Side-chain edits to a minibinder against a bacterial thymidylate synthase

Target sequence: MIQTDNFEKVEITTQEELRNWLVQNHQQKESVWLVTFKKSIPEKYLSTSQVLDELLCFGWIDGIRRKLDEHRTMQLISPRKVEHWAKTYKD

Starting binder, 87 residues: NEDEDEGLSEEERRRRMRFRRIGQEFNARFVEVEDLQKEAKKKGADEAEVDALRNEFLALYMSFMKTGKADMAAAKAVYEQAAALVQ

In silico complex, binder last:
């Protein structure tokens, strides 16, 4: 049984924070739990679409989603394999 | 319906797919620039210049992500300058 609870949790409250985290960490090999706020906290809310746009631009992929607590959710995010970049580049 | 994607037109979905594809191309090039930076550190030469070019590339990349408008010619030129320094 895979222990996904061992991945680091990274809490992000703005699209710019996510972007900055990815700039610094996009080449890391480890997955992390991306912790974000629900619409109940609108000033910290990030939409699924905003998150996915950031991830895919940086070569990361989204994974399983879990509830963290009343106001927060978390989604496993992972780096993409290098081989995919070679194929994209060829076009 | 708490997701902001709900109700997107087909045009908007195509725009977002194009955005993601261009962003992935920027990222692939950014990885290459960062690899050149690692090579410059190994050689102990041109580190500051390659770092400045990496930062210039990053500014173009982030401008694209903020505005949706890509200057791929400028980004390519920055990459080529960095490659020329390290080779």
């Amino acid at each position: 049984m895979i222990q996904t609870d061992n991945f680091e949790k990274v809490e992000i409250t703005t699209q710019e924070e996510l972007r900055n985290w990815l700039v610094q960490n996009h080449q890391q090999k480890e997955s992390v739990w991306l912790v974000t706020f629900k619409k109940s906290i609108p000033e910290k809310y990030l939409s699924t679409s905003q998150v996915l746009d950031e991830l895919l631009c940086f070569g990361w992929i989204d994974g399983i989603r879990r509830k963290l607590d009343e106001h927060r959710t978390m989604q496993l995010i992972s780096p993409r394999k290098v081989e995919h970049w070679a194929k994209t580049y060829k076009d | 319906n708490e997701d902001e994607d709900e109700g997107l037109s087909e045009e908007e979905r195509r725009r977002r797919m194009r955005f993601r594809r261009i962003g992935q191309e920027f990222n692939a090039r950014f990885v290459e620039v960062e690899d050149l930076q690692k090579e410059a550190k190994k050689k102990g030469a041109d580190e500051a210049e390659v770092d400045a070019l990496r930062n210039e590339f990053l500014a173009l990349y982030m401008s694209f992500m903020k505005t949706g408008k890509a200057d791929m010619a400028a980004a390519k030129a920055v990459y080529e300058q960095a490659a020329a320094l390290v080779q």

The site on the thymidylate synthase comprises helical residues R19, V23, S49, L52, D53, E54, L56, C57, F58 and W85, together with loop residues H26, Q27 and G59. It offers hydrophobic surface alongside charged and polar groups, and the binder meets it with two helices. All structures and effects described here come from computational prediction of the interface, and none is measured. Each mutant is compared with the parent, meaning the best design up to that point, and every edited position belongs to the binder.

1. F to W at position 19, when placed in the parent, is predicted to shift binding unfavorably. In the parent, F19 of the binder's first helix lies against target D53 and C57. The mutant has no reliable docked structure, so its contacts are unknown. Tryptophan keeps the aromatic character, but its larger ring system may not fit the space that phenylalanine occupies.

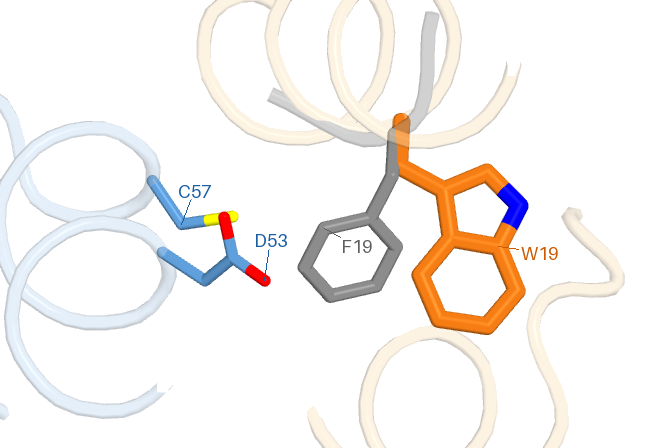
F to W at position 19, overlaid on the parent's pose beside target D53 and C57, with the old side chain gray, the new one orange and target residues blue. Dashes in these pictures mark polar contacts in a single prediction; the discussion ignores those that don't recur across predictions.

2. The expectation is that Y to E at position 61 greatly weakens binding. Y61, on the second helix, donates a hydrogen bond to the backbone of target C57 and rests against target F58. The mutant cannot be placed with confidence. Glutamate has neither the ring nor the donor hydroxyl, and it probably brings a charge to a spot better suited to an aromatic group.

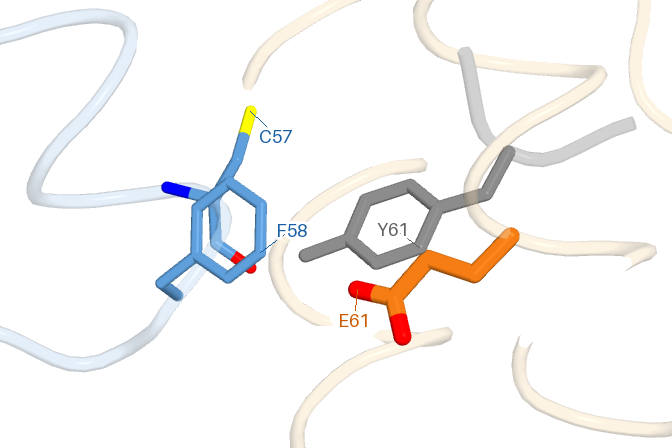
Y to E at position 61, with target C57 and F58.

3. After M to L at position 65, the predicted affinity is much lower. M65 reaches from the second helix to target R19, E54, C57 and F58, whereas the leucine mutant yields no dependable pose. Both residues are hydrophobic, which suggests that shape matters here: methionine is long and flexible, and leucine is shorter and branched.

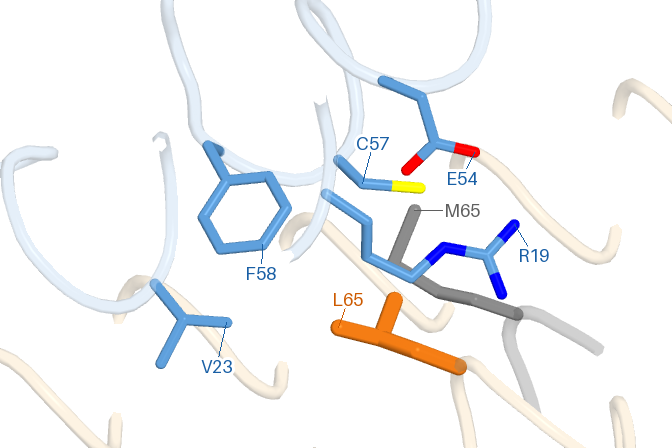
M to L at position 65, with target R19, V23, E54, C57 and F58.

4. In the model, the mutant with R to Y at position 20 binds far more strongly than the parent. R20, on the first helix, packs only against target L56. Tyrosine keeps that contact, adds packing on target D53 and forms a hydrogen bond to it. The binder also shifts its pose, and its R16 loses a hydrogen bond to target S49. The gain plausibly comes from pairing a rigid ring, which covers nonpolar surface, with a hydroxyl suited to the neighboring acid. This mutant becomes the parent.

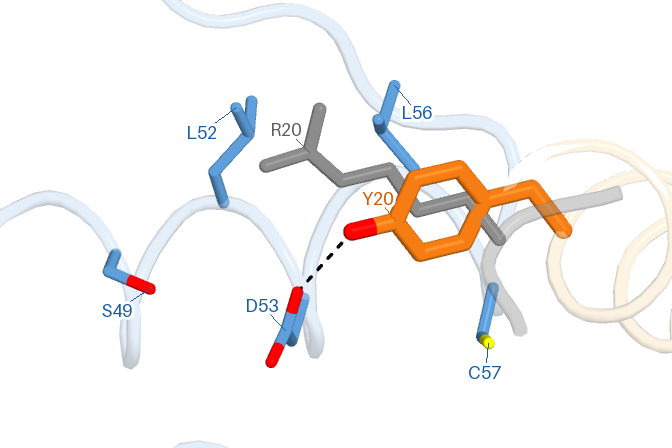
R to Y at position 20, with target S49, L52, D53, L56 and C57.

5. R to Y at position 54 and M to L at position 65, placed together in the new parent, shift predicted binding very unfavorably. On the second helix, R54 only grazes target V23, while M65 now lies against target E54, C57 and F58. No trustworthy pose emerges for the mutant. The earlier leucine result makes position 65 a suspect, but this pair does not reveal what tyrosine at 54 contributes.

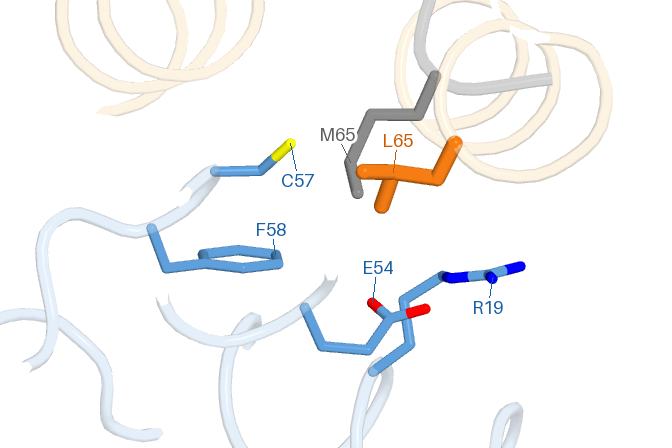
M to L at position 65 in the double mutant, with target R19, E54, C57 and F58.

6. M to L at position 65, now alone in the Y20 parent, is expected to weaken binding sharply. This time a pose is available: leucine retains target C57 and F58, loses target E54 and touches target R19. Elsewhere, binder Q24 gains a hydrogen bond to target R80, and binder F30 gains packing on target V23. These contacts do not readily explain so large a drop. The leucine edit is nevertheless sufficient for one, and methionine is preferred in both backgrounds.

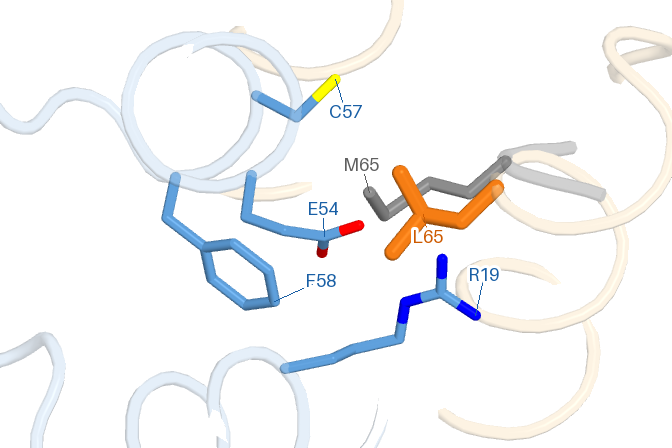
M to L at position 65 as a single edit, with target R19, E54, C57 and F58.

7. After M to E at position 17 and Y to K at position 61, the computed affinity is far lower. M17, on the first helix, has no persistent contact with the target, while Y61 engages the target's C57 backbone and F58 ring. The mutant's placement is uncertain. Loss of the aromatic ring is the likelier cause and would fit the glutamate result at 61, although the two edits are not separated.

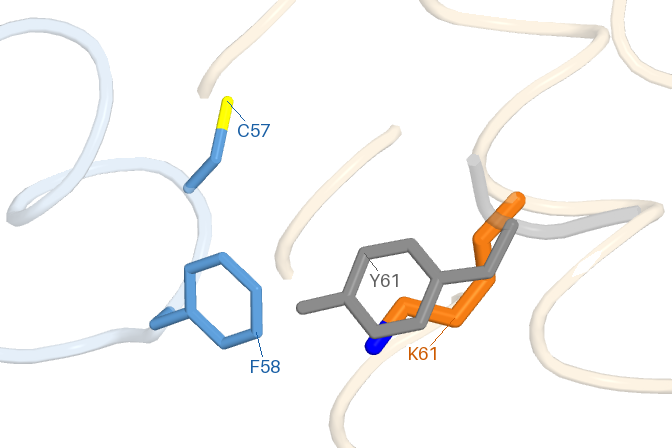
Y to K at position 61, overlaid on the parent's pose, with target C57 and F58.

8. The mutant with M to S at position 17 and F to V at position 30 is predicted to bind much less strongly than the parent. M17 lies outside the steady interface, but F30, further along the first helix, packs against target H26. The model gives no firm pose. Valine may be too short to reach the histidine, and both new residues favor a helix less than those they replace, so neither edit can be assigned the loss.

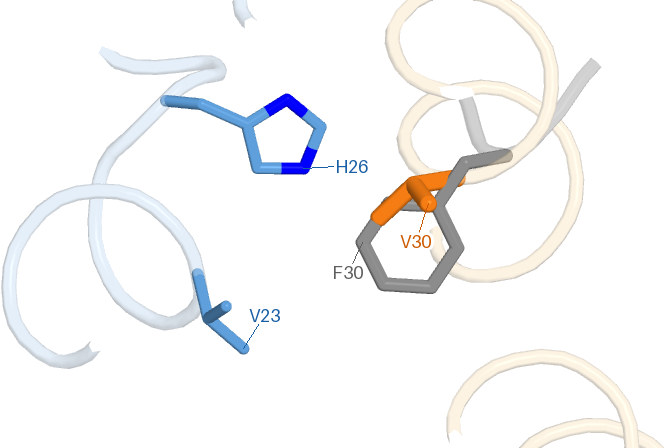
F to V at position 30, overlaid on the parent's pose, with target V23 and H26.

9. N to F at position 27, when placed in the parent, causes a large unfavorable shift in modelled binding. N27, on the first helix, forms a hydrogen bond with target H26 and sits against target F58. The mutant does not dock convincingly. Although a phenyl ring might seem a good partner for these rings, it cannot replace the amide's hydrogen bond and probably crowds the site.

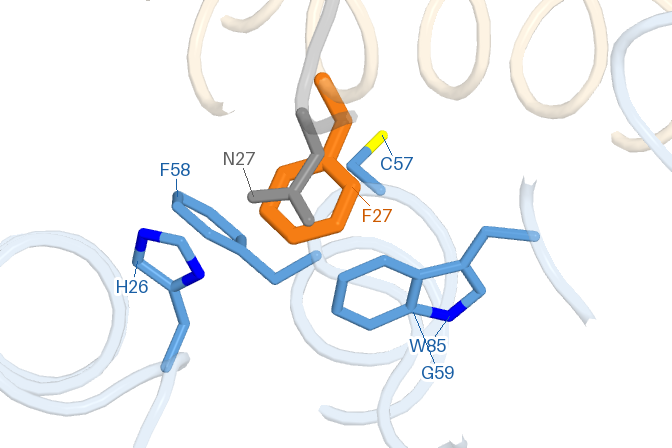
N to F at position 27, with target H26, C57, F58, G59 and W85.

10. The prediction is that V to L at position 31 weakens binding severely. V31, on the first helix, packs against Q27 in a target loop. Leucine remains nonpolar but extends further, and the mutant lacks a reliable pose. A plausible reading is that the helix passes too close to this loop to admit a longer side chain.

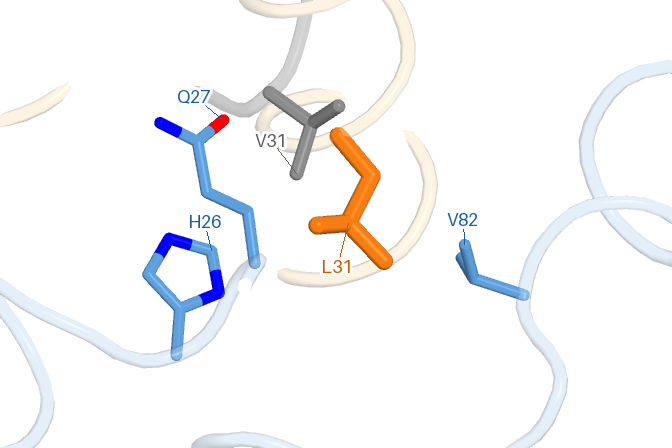
V to L at position 31, with target H26, Q27 and V82.

11. After Y to F at position 61, the predicted affinity is lower. Removing the hydroxyl eliminates the hydrogen bond to the backbone of target C57. The ring now packs on that cysteine and no longer on target F58. The loss is smaller than in the mutants with glutamate or lysine here, suggesting that the ring supplies part of the benefit and the hydroxyl adds to it, perhaps by orienting the ring.

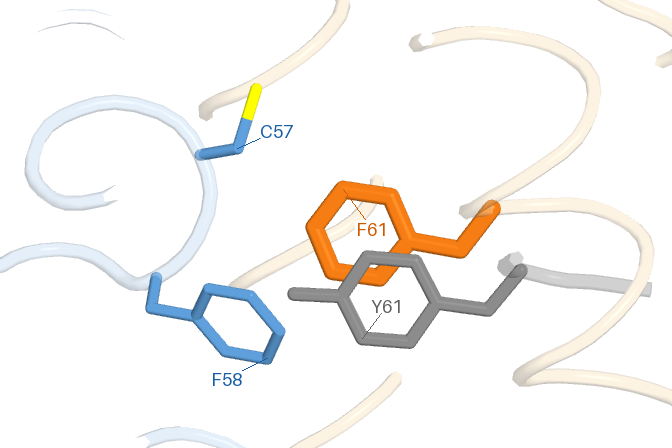
Y to F at position 61, with target C57 and F58.

12. The mutant with Y to R at position 20 and N to D at position 27 appears in the model to bind far less strongly than the parent. The edits remove the tyrosine that engages target D53 and L56, along with the amide that engages target H26 and F58. New contacts cannot be assigned with confidence. Restoring arginine undoes the earlier large gain and could account for the drop by itself, so the effect of aspartate at 27 remains unresolved.

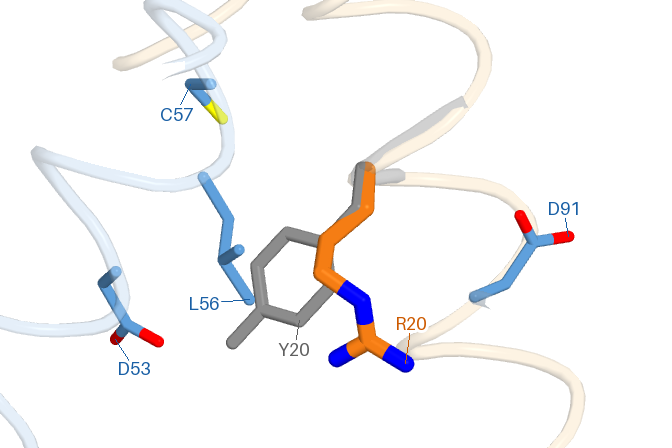
Y to R at position 20, overlaid on the parent's pose, with target D53, L56, C57 and D91.

13. V to H at position 31, introduced into the parent, shifts computed binding very unfavorably. Histidine could in principle form a hydrogen bond with target Q27, against which valine packs, but no dependable complex results. Leucine and histidine differ in polarity and both exceed valine in size, which points to limited room as the shared problem.

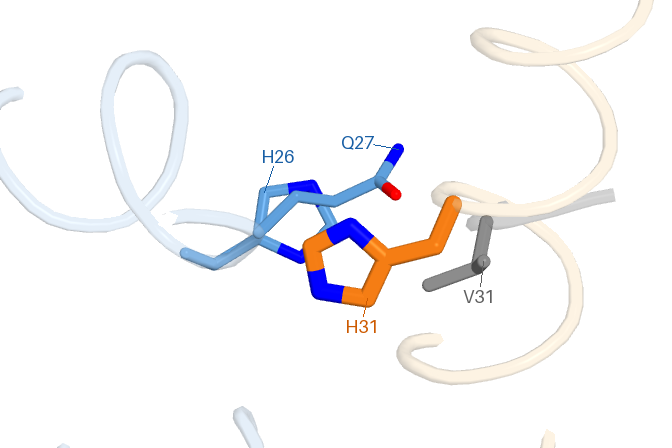
V to H at position 31, overlaid on the parent's pose, with target H26 and Q27.

14. F to H at position 30 is expected to weaken binding greatly. It replaces the phenyl ring lying against target H26 with a smaller, more polar ring, and the mutant's pose is unresolved. As a single edit, it shows that the prediction is sensitive to position 30. A large hydrophobic face seems to be needed, consistent with the mutant that carries valine here.

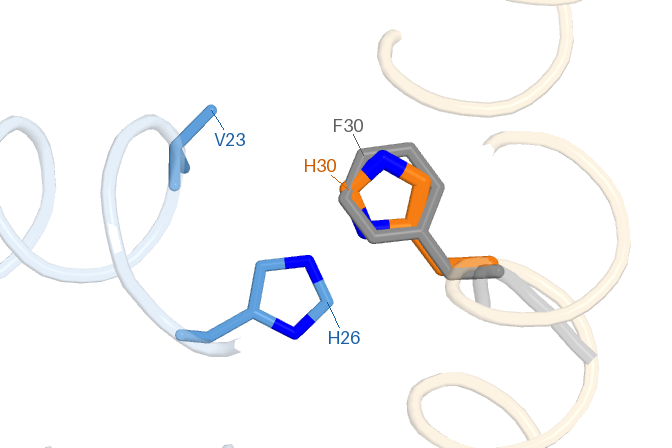
F to H at position 30, overlaid on the parent's pose, with target V23 and H26.

15. After E to D at position 34, the modelled affinity is much lower. E34, on the first helix, forms hydrogen bonds with target H26 and Q27. Aspartate keeps the bond to the histidine and loses the bond to the glutamine. Since the charge is unchanged, the likely explanation is reach: a side chain shorter by one methylene no longer spans both loop residues.

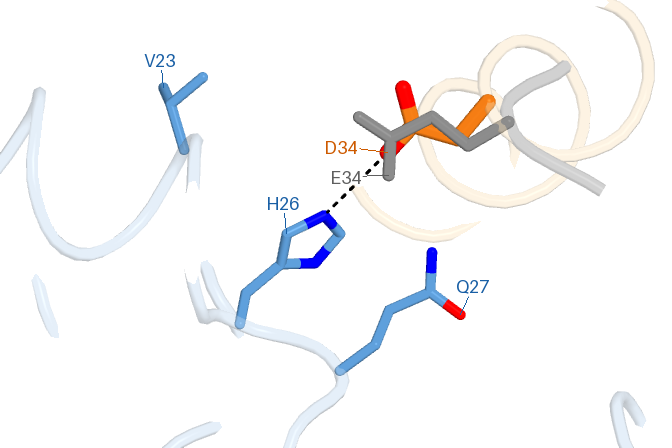
E to D at position 34, with target V23, H26 and Q27.

16. The mutant with R to E at position 21 is predicted to bind about as strongly as the parent. Neither residue makes a lasting contact with the target from this first-helix position, which probably explains why reversing the charge has so little effect. The edit is not carried forward.

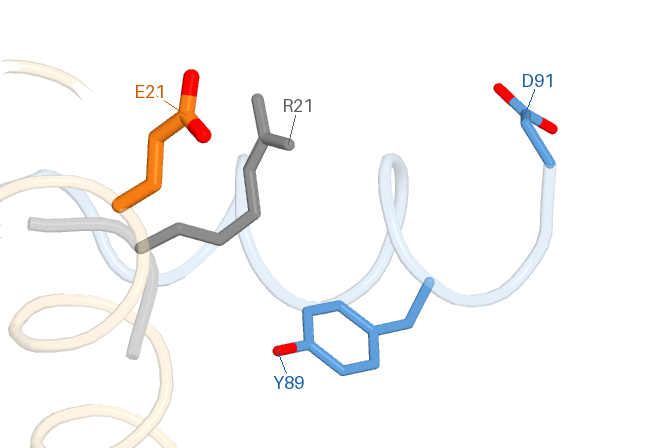
R to E at position 21, with target Y89 and D91.

17. N to P at position 1 and G to R at position 68, placed together in the parent, shift predicted binding favorably. Position 1 makes no steady target contact before or after. At loop position 68, where glycine makes none either, arginine forms a salt bridge with target D53. Binder F30 also gains packing on target V23. The new charge pair is the most plausible source of the improvement, but no mutant isolates it from the proline. Both edits are carried into the new parent.

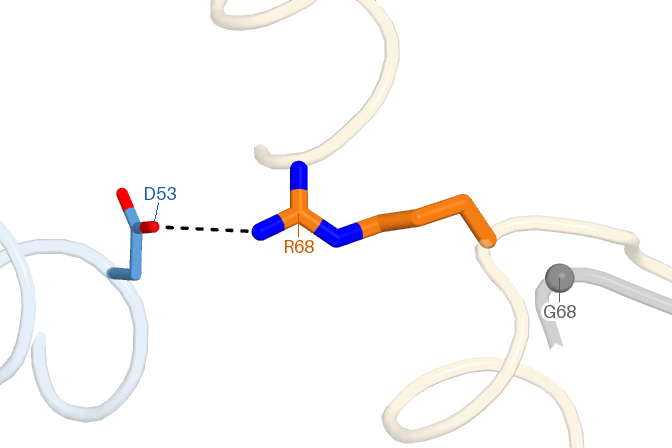
G to R at position 68, with target D53.

18. The expectation is that D to N at position 3, combined with N to F at position 27, weakens binding markedly. D3 lies in a loop with no stable target contact, whereas N27 still bonds to target H26 and packs on target F58. The mutant has no credible pose. Phenylalanine at 27 alone causes a similarly large loss in the previous parent, so it is the probable cause here too.

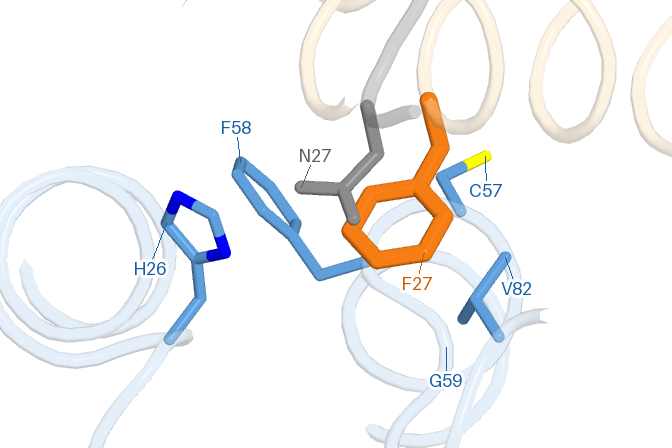
N to F at position 27 in the double mutant, with target H26, C57, F58, G59 and V82.

The best design overall is mutant 17, which carries N to P at position 1, R to Y at position 20 and G to R at position 68. It is predicted to bind far more strongly than the starting binder, with a confidently modelled interface.

Final sequence: PEDEDEGLSEEERRRRMRFYRIGQEFNARFVEVEDLQKEAKKKGADEAEVDALRNEFLALYMSFMKTRKADMAAAKAVYEQAAALVQ

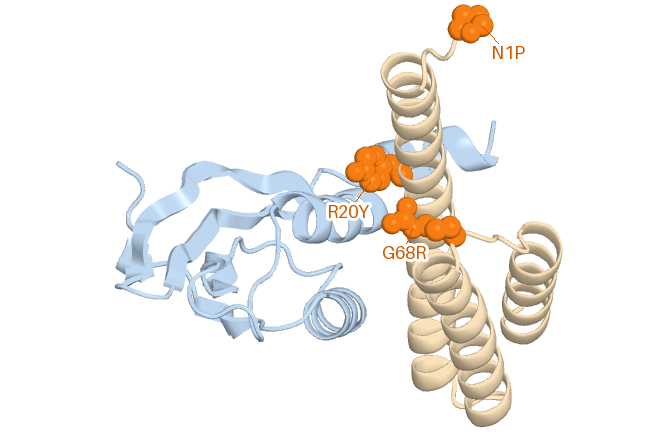
The final complex, with the target pale blue, the binder pale orange and the side chains that differ from the start as orange spheres.

Around target D53, L56 and C57, the predictions favor aromatic packing combined with partners for the acid. Binder Y20 supplies both a ring and a hydrogen bond, F19 adds packing, and R16 and R68 form salt bridges to target D53. In the final model, binder Q24 also bonds to the backbone of target L56 and C57 and packs on target W85, although no edit tests it.

At the target's H26 and Q27 loop, the predictions favor closely matched sizes on the binder: a small amide at 27, a hydrophobic phenyl ring at 30, a compact valine at 31 and a glutamate long enough to reach both loop residues from 34.

On the binder's second helix, they favor flexible methionine at 65, against target R19, E54 and C57, and tyrosine at 61, against target F58, although that tyrosine's backbone hydrogen bond is absent from the final model. Binder L58 and M62, both untested, cover target V23.

The predictions disfavor extra bulk at binder positions 19, 27 and 31, a polar ring at 30, a shorter acid at 34, charge or loss of the hydroxyl at 61, and leucine at 65. Even conservative edits at these contacts can carry a large predicted cost, whereas position 21, which makes no steady contact, tolerates a reversal of charge.